Minibinder design against a bacterial GDP-mannose pyrophosphatase

The site on this bacterial GDP-mannose pyrophosphatase poses a mixed chemical problem. It offers a largely nonpolar surface of proline, leucine and aromatic side chains, an exposed strand edge with backbone groups free to hydrogen bond, and acidic residues around the margin. A binder has to cover the first, pair with the second and accommodate the third. Every structure and binding outcome described here is a computational prediction, not a measurement.

Target sequence: MQQNNSKLMYHCKIFEVWEEEVLFPNGKHAKQSRIDHLPTVAVIAVNAGKEIFLIKQYRNAVKKTLWEIPAGTLSSLEEPPLSCAQRELAEETGFQAGIFIPLFEGYLLPGYCNEYMYFFLAEDLFPAPLPPDEDEFIELHPTGIMQAKSLLASGKIIDAKTALGIILADNYLNKAQRVKTT

Starting binder, 63 residues: METIELSAAEFSSSSELFAAAWRIYREIRREYGFDRASRTRFLVDRPAGFRGADRRRLLVVVD

Co-folded model of the target and the binder:
């Protein structure tokens, strides 16, 4: 329920680890660890040809190159998620967008981490690159929506935020088509 | 459909323009719920490429 005995166990550039003593509703005490992380954004960028901007990025934590949608961490709690979405899109793909639609927001791994991610659909893409970070090596792969769904169905996409982003984008775009029928 | 226009000329930075747009979205979400907020679009003018006054706009459009 509530606890004030919090101990910082580890601090690095991207997160902090805390250990806390927790009193459960059944009266039992336990120590739990949690990760404190800044909010994040993910961007499903769609071009005029209805291709989703997927990227390939090596992820050291899992020792694999993954298919992903552009994503990144707010520079601080003061950076608006919308500003972060445009910045990260430019850094990772070389494009900015004239239209953003907020599709979803929520926790990614609430069992032990408070990372909260904002998902945007981005349309009306135009070239506007920003310098990437020195340690980012990202390949841009514009991918048709049907091909993206096939990558997901065949198990080639194994990043959860990317899977969710494709589903959200597909649902949004299909609803836009249906509104025109009446 | 409602449209709220923000002009870059009224803000000291692009960051403050985006912050104002996000605040409006959060107020829509708070007052009218997520369903109404999920029909919000942000229309962002392209960056200015010249040295004149920044006349870019950001539109918050609620369907």
């Amino acid at each position: 329920m509530q606890q004030n005995n919090s101990k910082l166990m580890y601090h690095c550039k991207i997160f902090e680890v805390w250990e806390e003593e927790v009193l459960f509703p059944n009266g039992k005490h336990a120590k739990q660890s949690r990760i404190d992380h800044l909010p994040t954004v993910a961007v499903i960028a769609v071009n005029a040809g209805k291709e989703i901007f997927l990227i390939k990025q090596y992820r050291n934590a899992v020792k694999k190159t993954l298919w992903e949608i552009p994503a990144g961490t707010l520079s601080s709690l003061e950076e608006p998620p919308l500003s972060c979405a445009q910045r990260e899109l430019a850094e990772e793909t070389g494009f900015q967008a004239g239209i953003f639609i907020p599709l979803f927001e929520g926790y990614l791994l609430p069992g032990y981490c408070n990372e909260y991610m904002y998902f945007f659909l981005a349309e009306d893409l135009f070239p506007a690159p920003l310098p990437p970070d020195e340690d980012e090596f990202i390949e841009l792969h514009p991918t048709g929506i049907m091909q993206a769904k096939s990558l997901l169905a065949s198990g080639k996409i194994i990043d959860a935020k990317t899977a969710l982003g494709i589903i959200l984008a597909d649902n949004y775009l299909n609803k836009a088509q249906r509104v025109k029928t009446t | 459909m409602e449209t709220i226009e923000l002009s870059a000329a009224e803000f000291s930075s692009s960051s403050e323009l985006f912050a104002a747009a996000w605040r409006i979205y959060r107020e829509i979400r708070r007052e009218y719920g997520f369903d109404r907020a999920s029909r919000t679009r942000f229309l962002v003018d392209r960056p200015a490429g010249f040295r004149g006054a920044d006349r870019r706009r950001l539109l918050v459009v609620v369907d």

In the starting model, the binder's first helix lays F18 on target L82 and S83, W22 on target P80, P81, Y118 and F120, and Y25 on target P102. Further along it, R29 forms a salt bridge with target E105. The binder's second strand runs beside the target's strand edge, with backbone hydrogen bonds from F42 to target F100 and from V44 to target G98. The F42 side chain also rests on target L82, F100 and P102, while R41 and L43 meet target I101 and I99, respectively. In the following loop, R46 pairs with target D124, and both R46 and P47 lie against target F126.

All mutations are in the binder. Each mutant is made from, and compared with, the parent sequence, meaning the best design up to that point.

Mutant 1. The complex formed with the binder bearing Y25L+R46I is predicted to be far looser than with the parent sequence. In the parent, helix residue Y25 covers target P102, and loop residue R46 bridges to target D124 while leaning on F126. Leucine has less reach than tyrosine and no flat ring to set against a proline, and isoleucine cannot pair with a carboxylate. Either loss could matter, but the mutant yields no reliable bound arrangement, so its contacts cannot be examined. Neither mutation is kept.

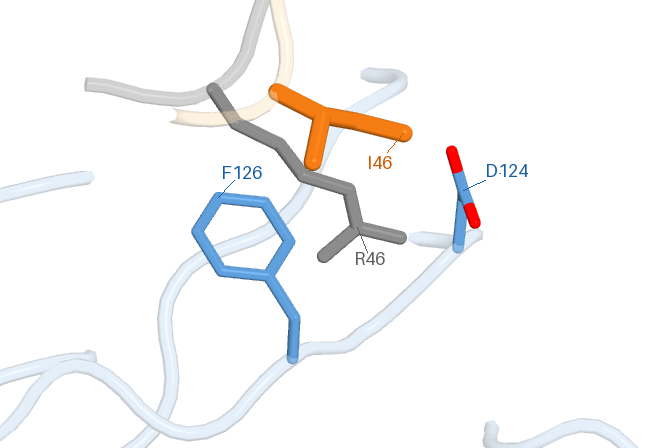
The R46I site with target D124 and F126, showing the old side chain in gray, the new one in orange and target residues in blue, as in all the close-ups. Each close-up shows one of several predicted models, with close polar atoms joined by dashes; some don't hold up in repeat predictions, and the text doesn't count them.

Mutant 2. The binder is altered by R29K+D54K, and its modelled grip on the target stays about as it was. K29 retains both the packing and the salt bridge that arginine makes with target E105, suggesting that either long, positive side chain can serve. Position 54, in the third helix, has no lasting contact with the target as aspartate or lysine. Binder F50 comes to rest on target F126, with no evident benefit. The parent sequence stands.

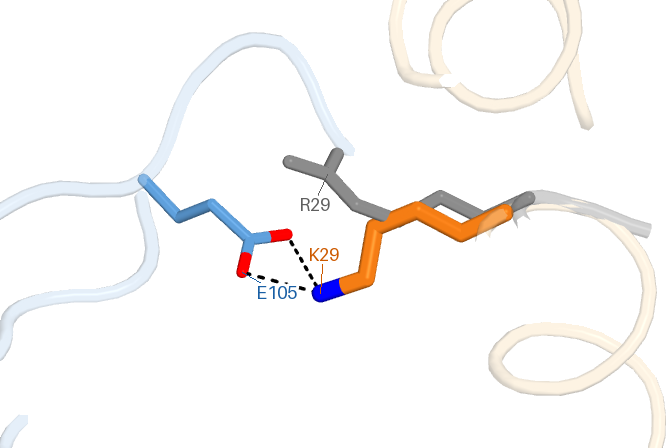
The R29K site with target E105.

Mutant 3. Consider S15Q+F50L. Relative to the parent sequence, the predicted affinity is raised. S15, early in the first helix, only grazes target P80, whereas Q15 packs against it. Glutamine's methylene groups can reach the proline ring while its amide remains available to water, a reasonable fit beside the acidic E78 and E79 of that target loop. Loop position 50 makes no persistent contact before or after. The added packing is the visible explanation, though an indirect effect of L50 cannot be excluded. Both mutations enter the parent sequence.

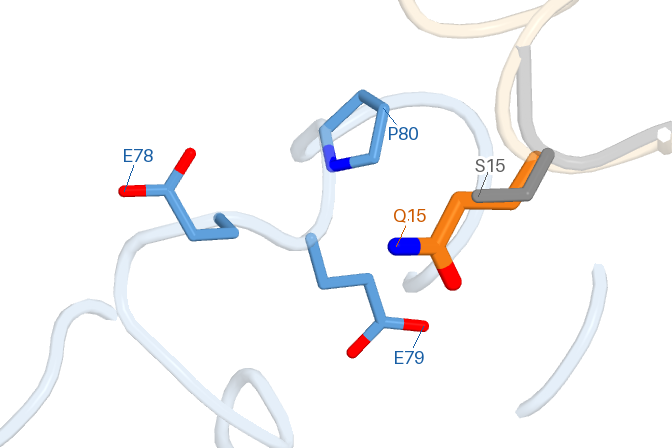
The S15Q site with target E78, E79 and P80.

Mutant 4. A quick pass on Q15F+R29Y+R46F suggests that it hurts predicted binding severely. F15 extends the contact at target P80 to E79, but the binder gives up its salt bridges. Y29 still lies against target E105 without a charge to offer, and F46 holds neither D124 nor F126. The binder shifts on the target, and its P47 also comes away from F126. Aromatic rings are probably poor replacements for charged partners at this acidic margin, although the damage cannot be divided among the mutations. All are dropped.

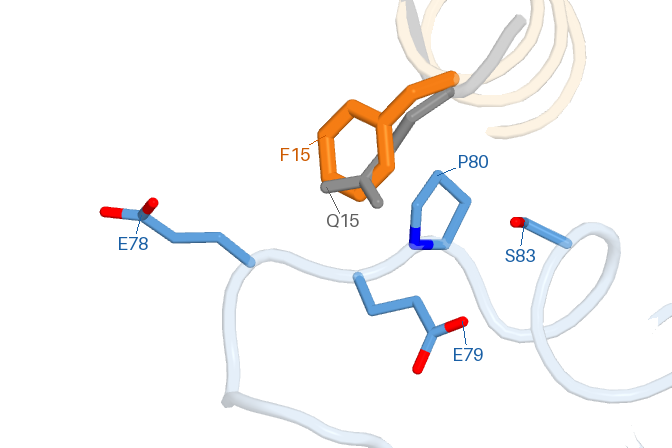
The Q15F site with target E78, E79, P80 and S83.

Mutant 5. Consider R26E+V44I, which tends to improve binding in the predictions. I44 keeps the strand's backbone hydrogen bond to target G98 and adds packing against F100. Isoleucine retains the β-branching that suits a strand, and its extra carbon plausibly fills space that valine leaves open. Position 26, in the first helix, stays off the target in both forms, but nearby binder Y25 gains a hydrogen bond to target E105. Either development could contribute, and both mutations are carried forward.

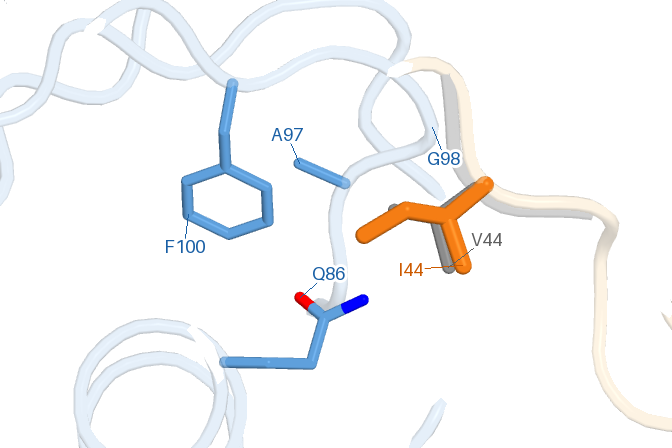
The V44I site with target Q86, A97, G98 and F100.

Mutant 6. The A19D+I44L variant is expected to bind less strongly than the parent sequence. Contact loss does not explain this: D19 packs on target P80, which alanine only brushes, and L44 keeps the G98 hydrogen bond and F100 contact while adding packing on G98. Aspartate is a poor helix former and here brings negative charge toward an acidic target loop, while leucine gives up β-branching in a strand. Either may be the cost, and neither is retained.

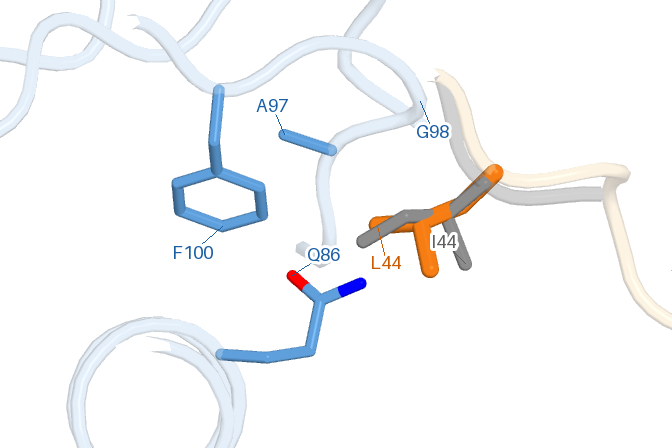
The I44L site with target Q86, A97, G98 and F100.

Mutant 7. With Q15A+T40I, the modelled complex is likely about as tight as with the parent sequence. Alanine gives up the contact that Q15 makes with target P80. Position 40, in the loop leading into the second strand, only skims target F100, I101 and P102 as either threonine or isoleucine. The P80 contact may be worth little, or I40 may offset its loss. The parent sequence is unchanged.

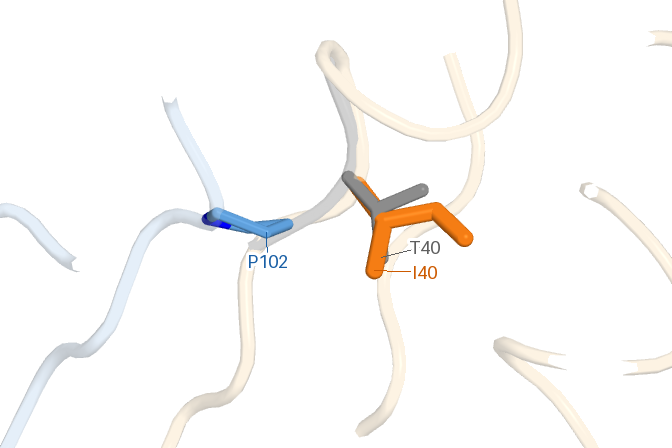
The T40I site with target P102.

Mutant 8. The binder is altered by T40I+R41P, and its predicted grip is loosened. I40 again stays at the fringe of the interface, while P41 has only a glancing contact with target F100 and I101 in place of arginine's packing on I101. Proline also lacks a backbone NH and constrains the strand just before F42. Since I40 appears in the neutral mutant 7, proline is the likelier cause. New contacts from binder F18 to target P80, and from binder R39 to target Y172 and the P102 backbone, do not compensate. The pair is set aside.

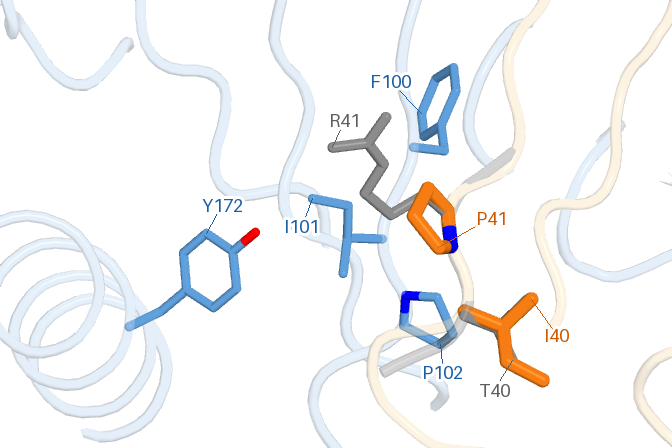
The T40I+R41P sites with target F100, I101, P102 and Y172.

Mutant 9. Consider F18I+F42V. The computed affinity falls far below that of the parent sequence. There, F18 from the helix and F42 from the strand converge on target L82, with F18 also covering S83 and F42 covering F100 and P102. Smaller, branched side chains probably leave this nonpolar center underfilled, and may also disturb the packing between the binder's helix and strand. No dependable bound model emerges to show which replacement matters more. Both phenylalanines stay.

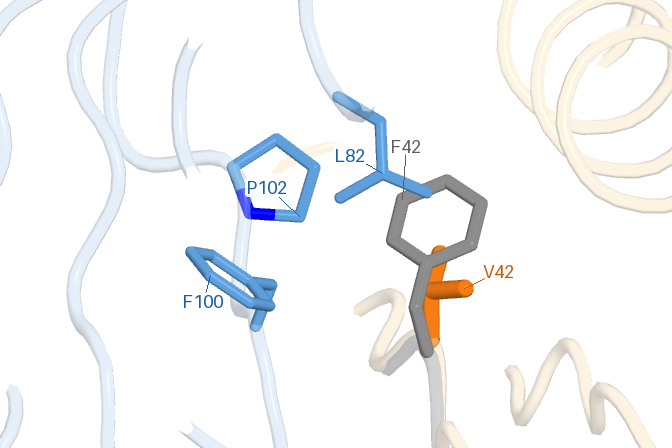
The F42V site with target L82, F100 and P102.

Mutant 10. On a quick pass, T40I+D54K seems to help predicted binding. The contacts do not say why: I40 is as marginal as threonine against target F100, I101 and P102, and position 54 remains off the target. A more nonpolar residue beside that patch, or a charge reversal favoring an acidic site, could act indirectly. Each mutation has already appeared in a neutral pair, so neither can take the credit alone. Both join the parent sequence.

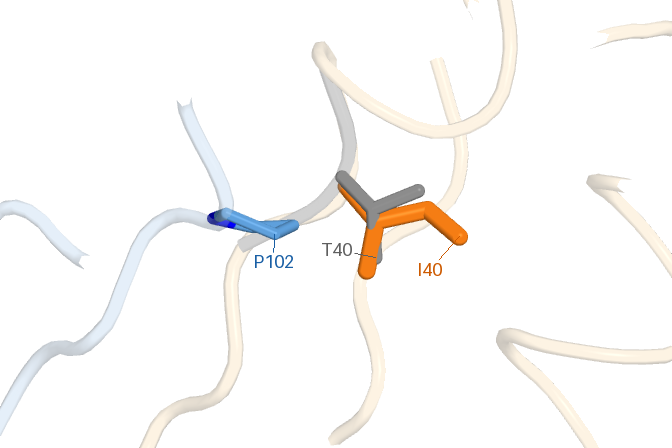
The T40I site with target P102.

Mutant 11. Consider W22M+L43M, which tends to leave predicted binding about where it is. In the parent, W22 spans target P80, P81, L82, Y118 and F120, whereas M22 reaches only P81 and L82. M43 trades leucine's packing on target I99 for a light touch on G98 and I99. Meanwhile, binder Q15 hydrogen bonds to the target E78 backbone, F18 settles on target P80, and I40 on target P102. These adjustments may make up the difference, so a broad footprint need not mean that a residue is irreplaceable. The parent sequence keeps W22 and L43.

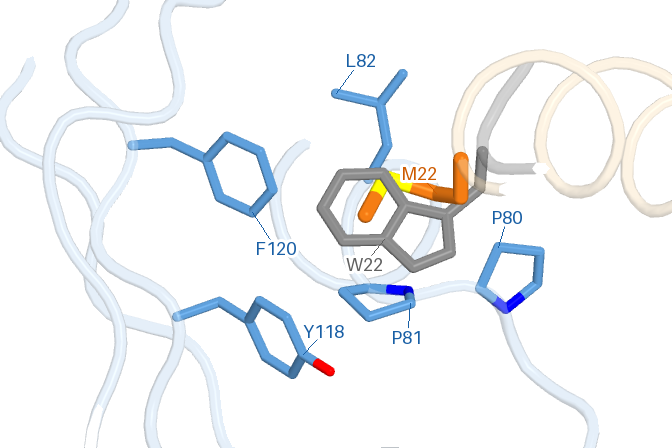
The W22M site with target P80, P81, L82, Y118 and F120.

Mutant 12. The R41I+F42L variant is predicted to bind far less strongly than the parent sequence. I41 only grazes target I99, F100 and I101, losing arginine's packing on I101. L42 keeps the backbone hydrogen bond and the same neighbors as phenylalanine, target L82, F100 and P102, but may fill the space between them less well. Binder F34, in the second helix, loses contact with target E105, while F18 gains target P80. The contact changes look modest for so large a drop, and blame cannot be assigned to one position. Neither mutation is adopted.

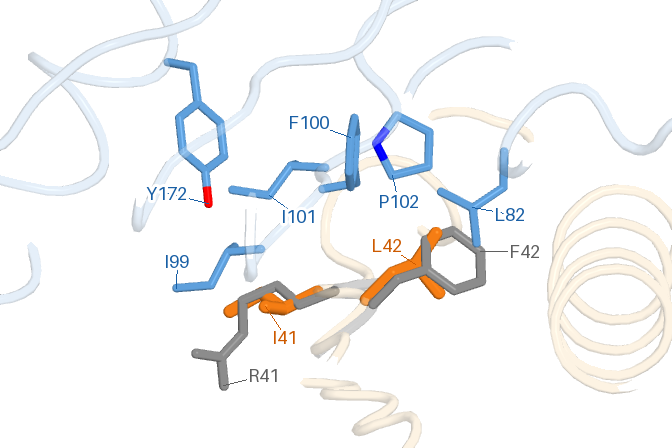
The F42L+R41I sites with target L82, I99, F100, I101, P102 and Y172.

Mutant 13. The complex with the binder bearing Q15S+A37L is computed to be looser than with the parent sequence. S15 returns to merely brushing target P80. In the second helix, A37 lightly touches target P102, whereas L37 packs on F104 and binder S38 reaches target Y172. Binder F34 loses its own contact with F104, so leucine may simply displace a useful neighbor. Because alanine at 15 is tolerated in mutant 7, the shorter side chain there may not be the whole explanation. Both mutations are discarded.

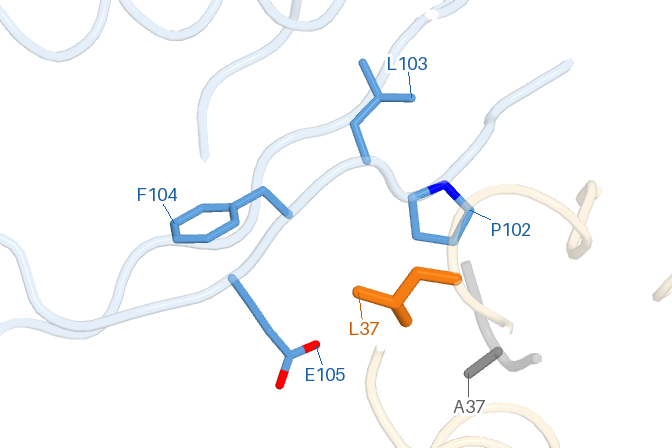
The A37L site with target P102, L103, F104 and E105.

Mutant 14. The binder is altered by A21G+I40R, which greatly loosens its modelled grip. G21 loses alanine's faint contact with target L82 and puts a flexible residue in the first helix, next to W22. R40 remains peripheral, near target I101 and P102, and finds no salt bridge. Binder Y25 loses its hydrogen bond to target E105, while binder L58 moves onto target L82. A less stable helix or an ill-placed charge could account for more than these small contact changes do. The parent sequence keeps A21 and I40.

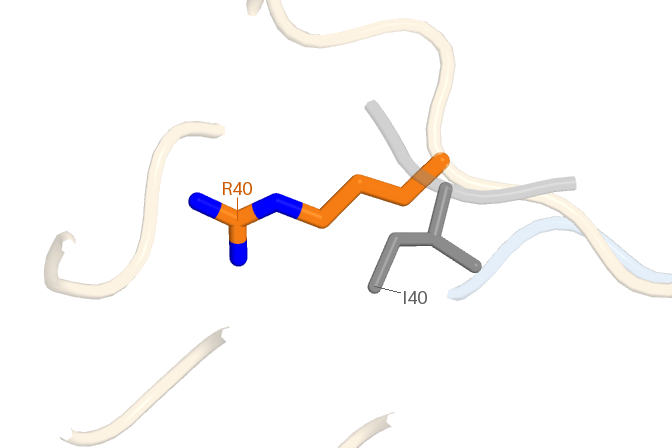
The I40R site, with no target residue near enough to be drawn.

Mutant 15. Consider S7R+R29K+L58I. Predicted affinity is raised relative to the parent sequence. K29 preserves the packing and salt bridge with target E105, as in the neutral mutant 2. Position 7, in the first strand, is off the target before and after, and I58, in the third strand, gives up leucine's slight touch on target L82. Binder F18 gains target P80, but that also happens in mutants that fare worse, so the contacts leave the improvement unexplained. Added positive charge or better internal packing may contribute. All these mutations are kept.

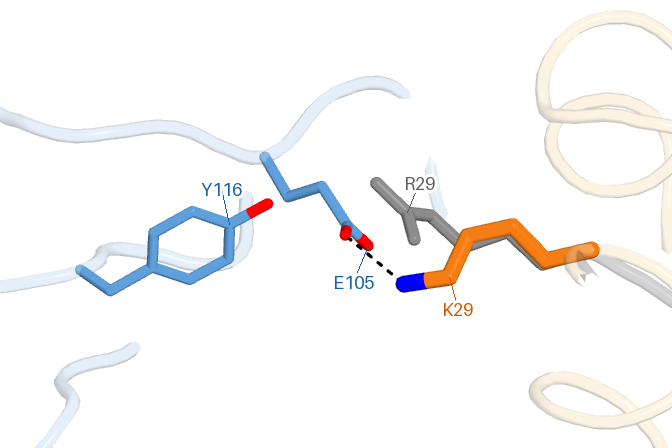
The R29K site with target E105 and Y116.

Mutant 15 is the best design overall. It carries S7R+S15Q+R26E+R29K+T40I+V44I+F50L+D54K+L58I, has a confidently modelled interface, and is predicted to bind far better than the starting binder.

Final sequence: METIELRAAEFSSSQELFAAAWRIYEEIKREYGFDRASRIRFLIDRPAGLRGAKRRRILVVVD

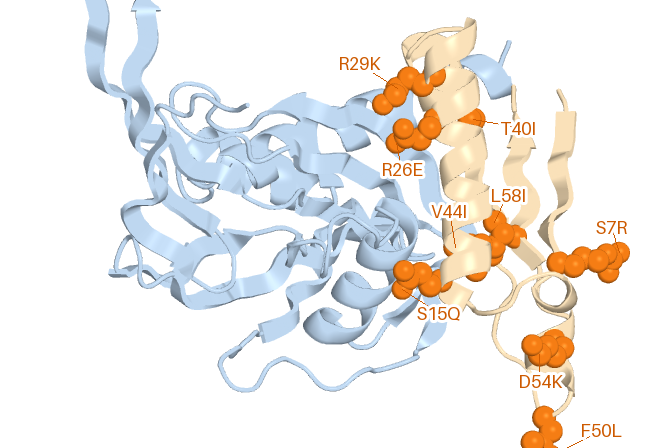
The final complex, with the target in pale blue, the binder in pale orange and the side chains that differ from the start as orange spheres.

The predictions favor a binder that pairs its strand with the target backbone at G98 and F100 and covers the adjoining nonpolar surface. On the binder, that means phenylalanine at 18 and 42 around target L82, isoleucine at 44 against L82 and F100, and tyrosine at 25 on P102 with its hydroxyl available to E105. Binder R41 on target I101 and F34 on target F104 and E105 extend this surface. Glutamine at 15 and tryptophan at 22 suit the region around target P80, though both, like L43 on target I99, can be replaced in some combinations. At the acidic margin, the models favor lysine or arginine at 29 for target E105 and arginine at 46 for target D124, with R46 and P47 resting on target F126.

The predictions disfavor mutants that shrink the aromatics at 18, 25 or 42, trade the salt bridges for uncharged bulk, replace R41 with proline or isoleucine, or put glycine or aspartate into the first helix at 21 or 19, respectively. Leucine at 37 or 44 and arginine at 40 also appear only in weaker models. Each of these is seen alongside other mutations, so the preferences are firmer for the combinations than for any single residue.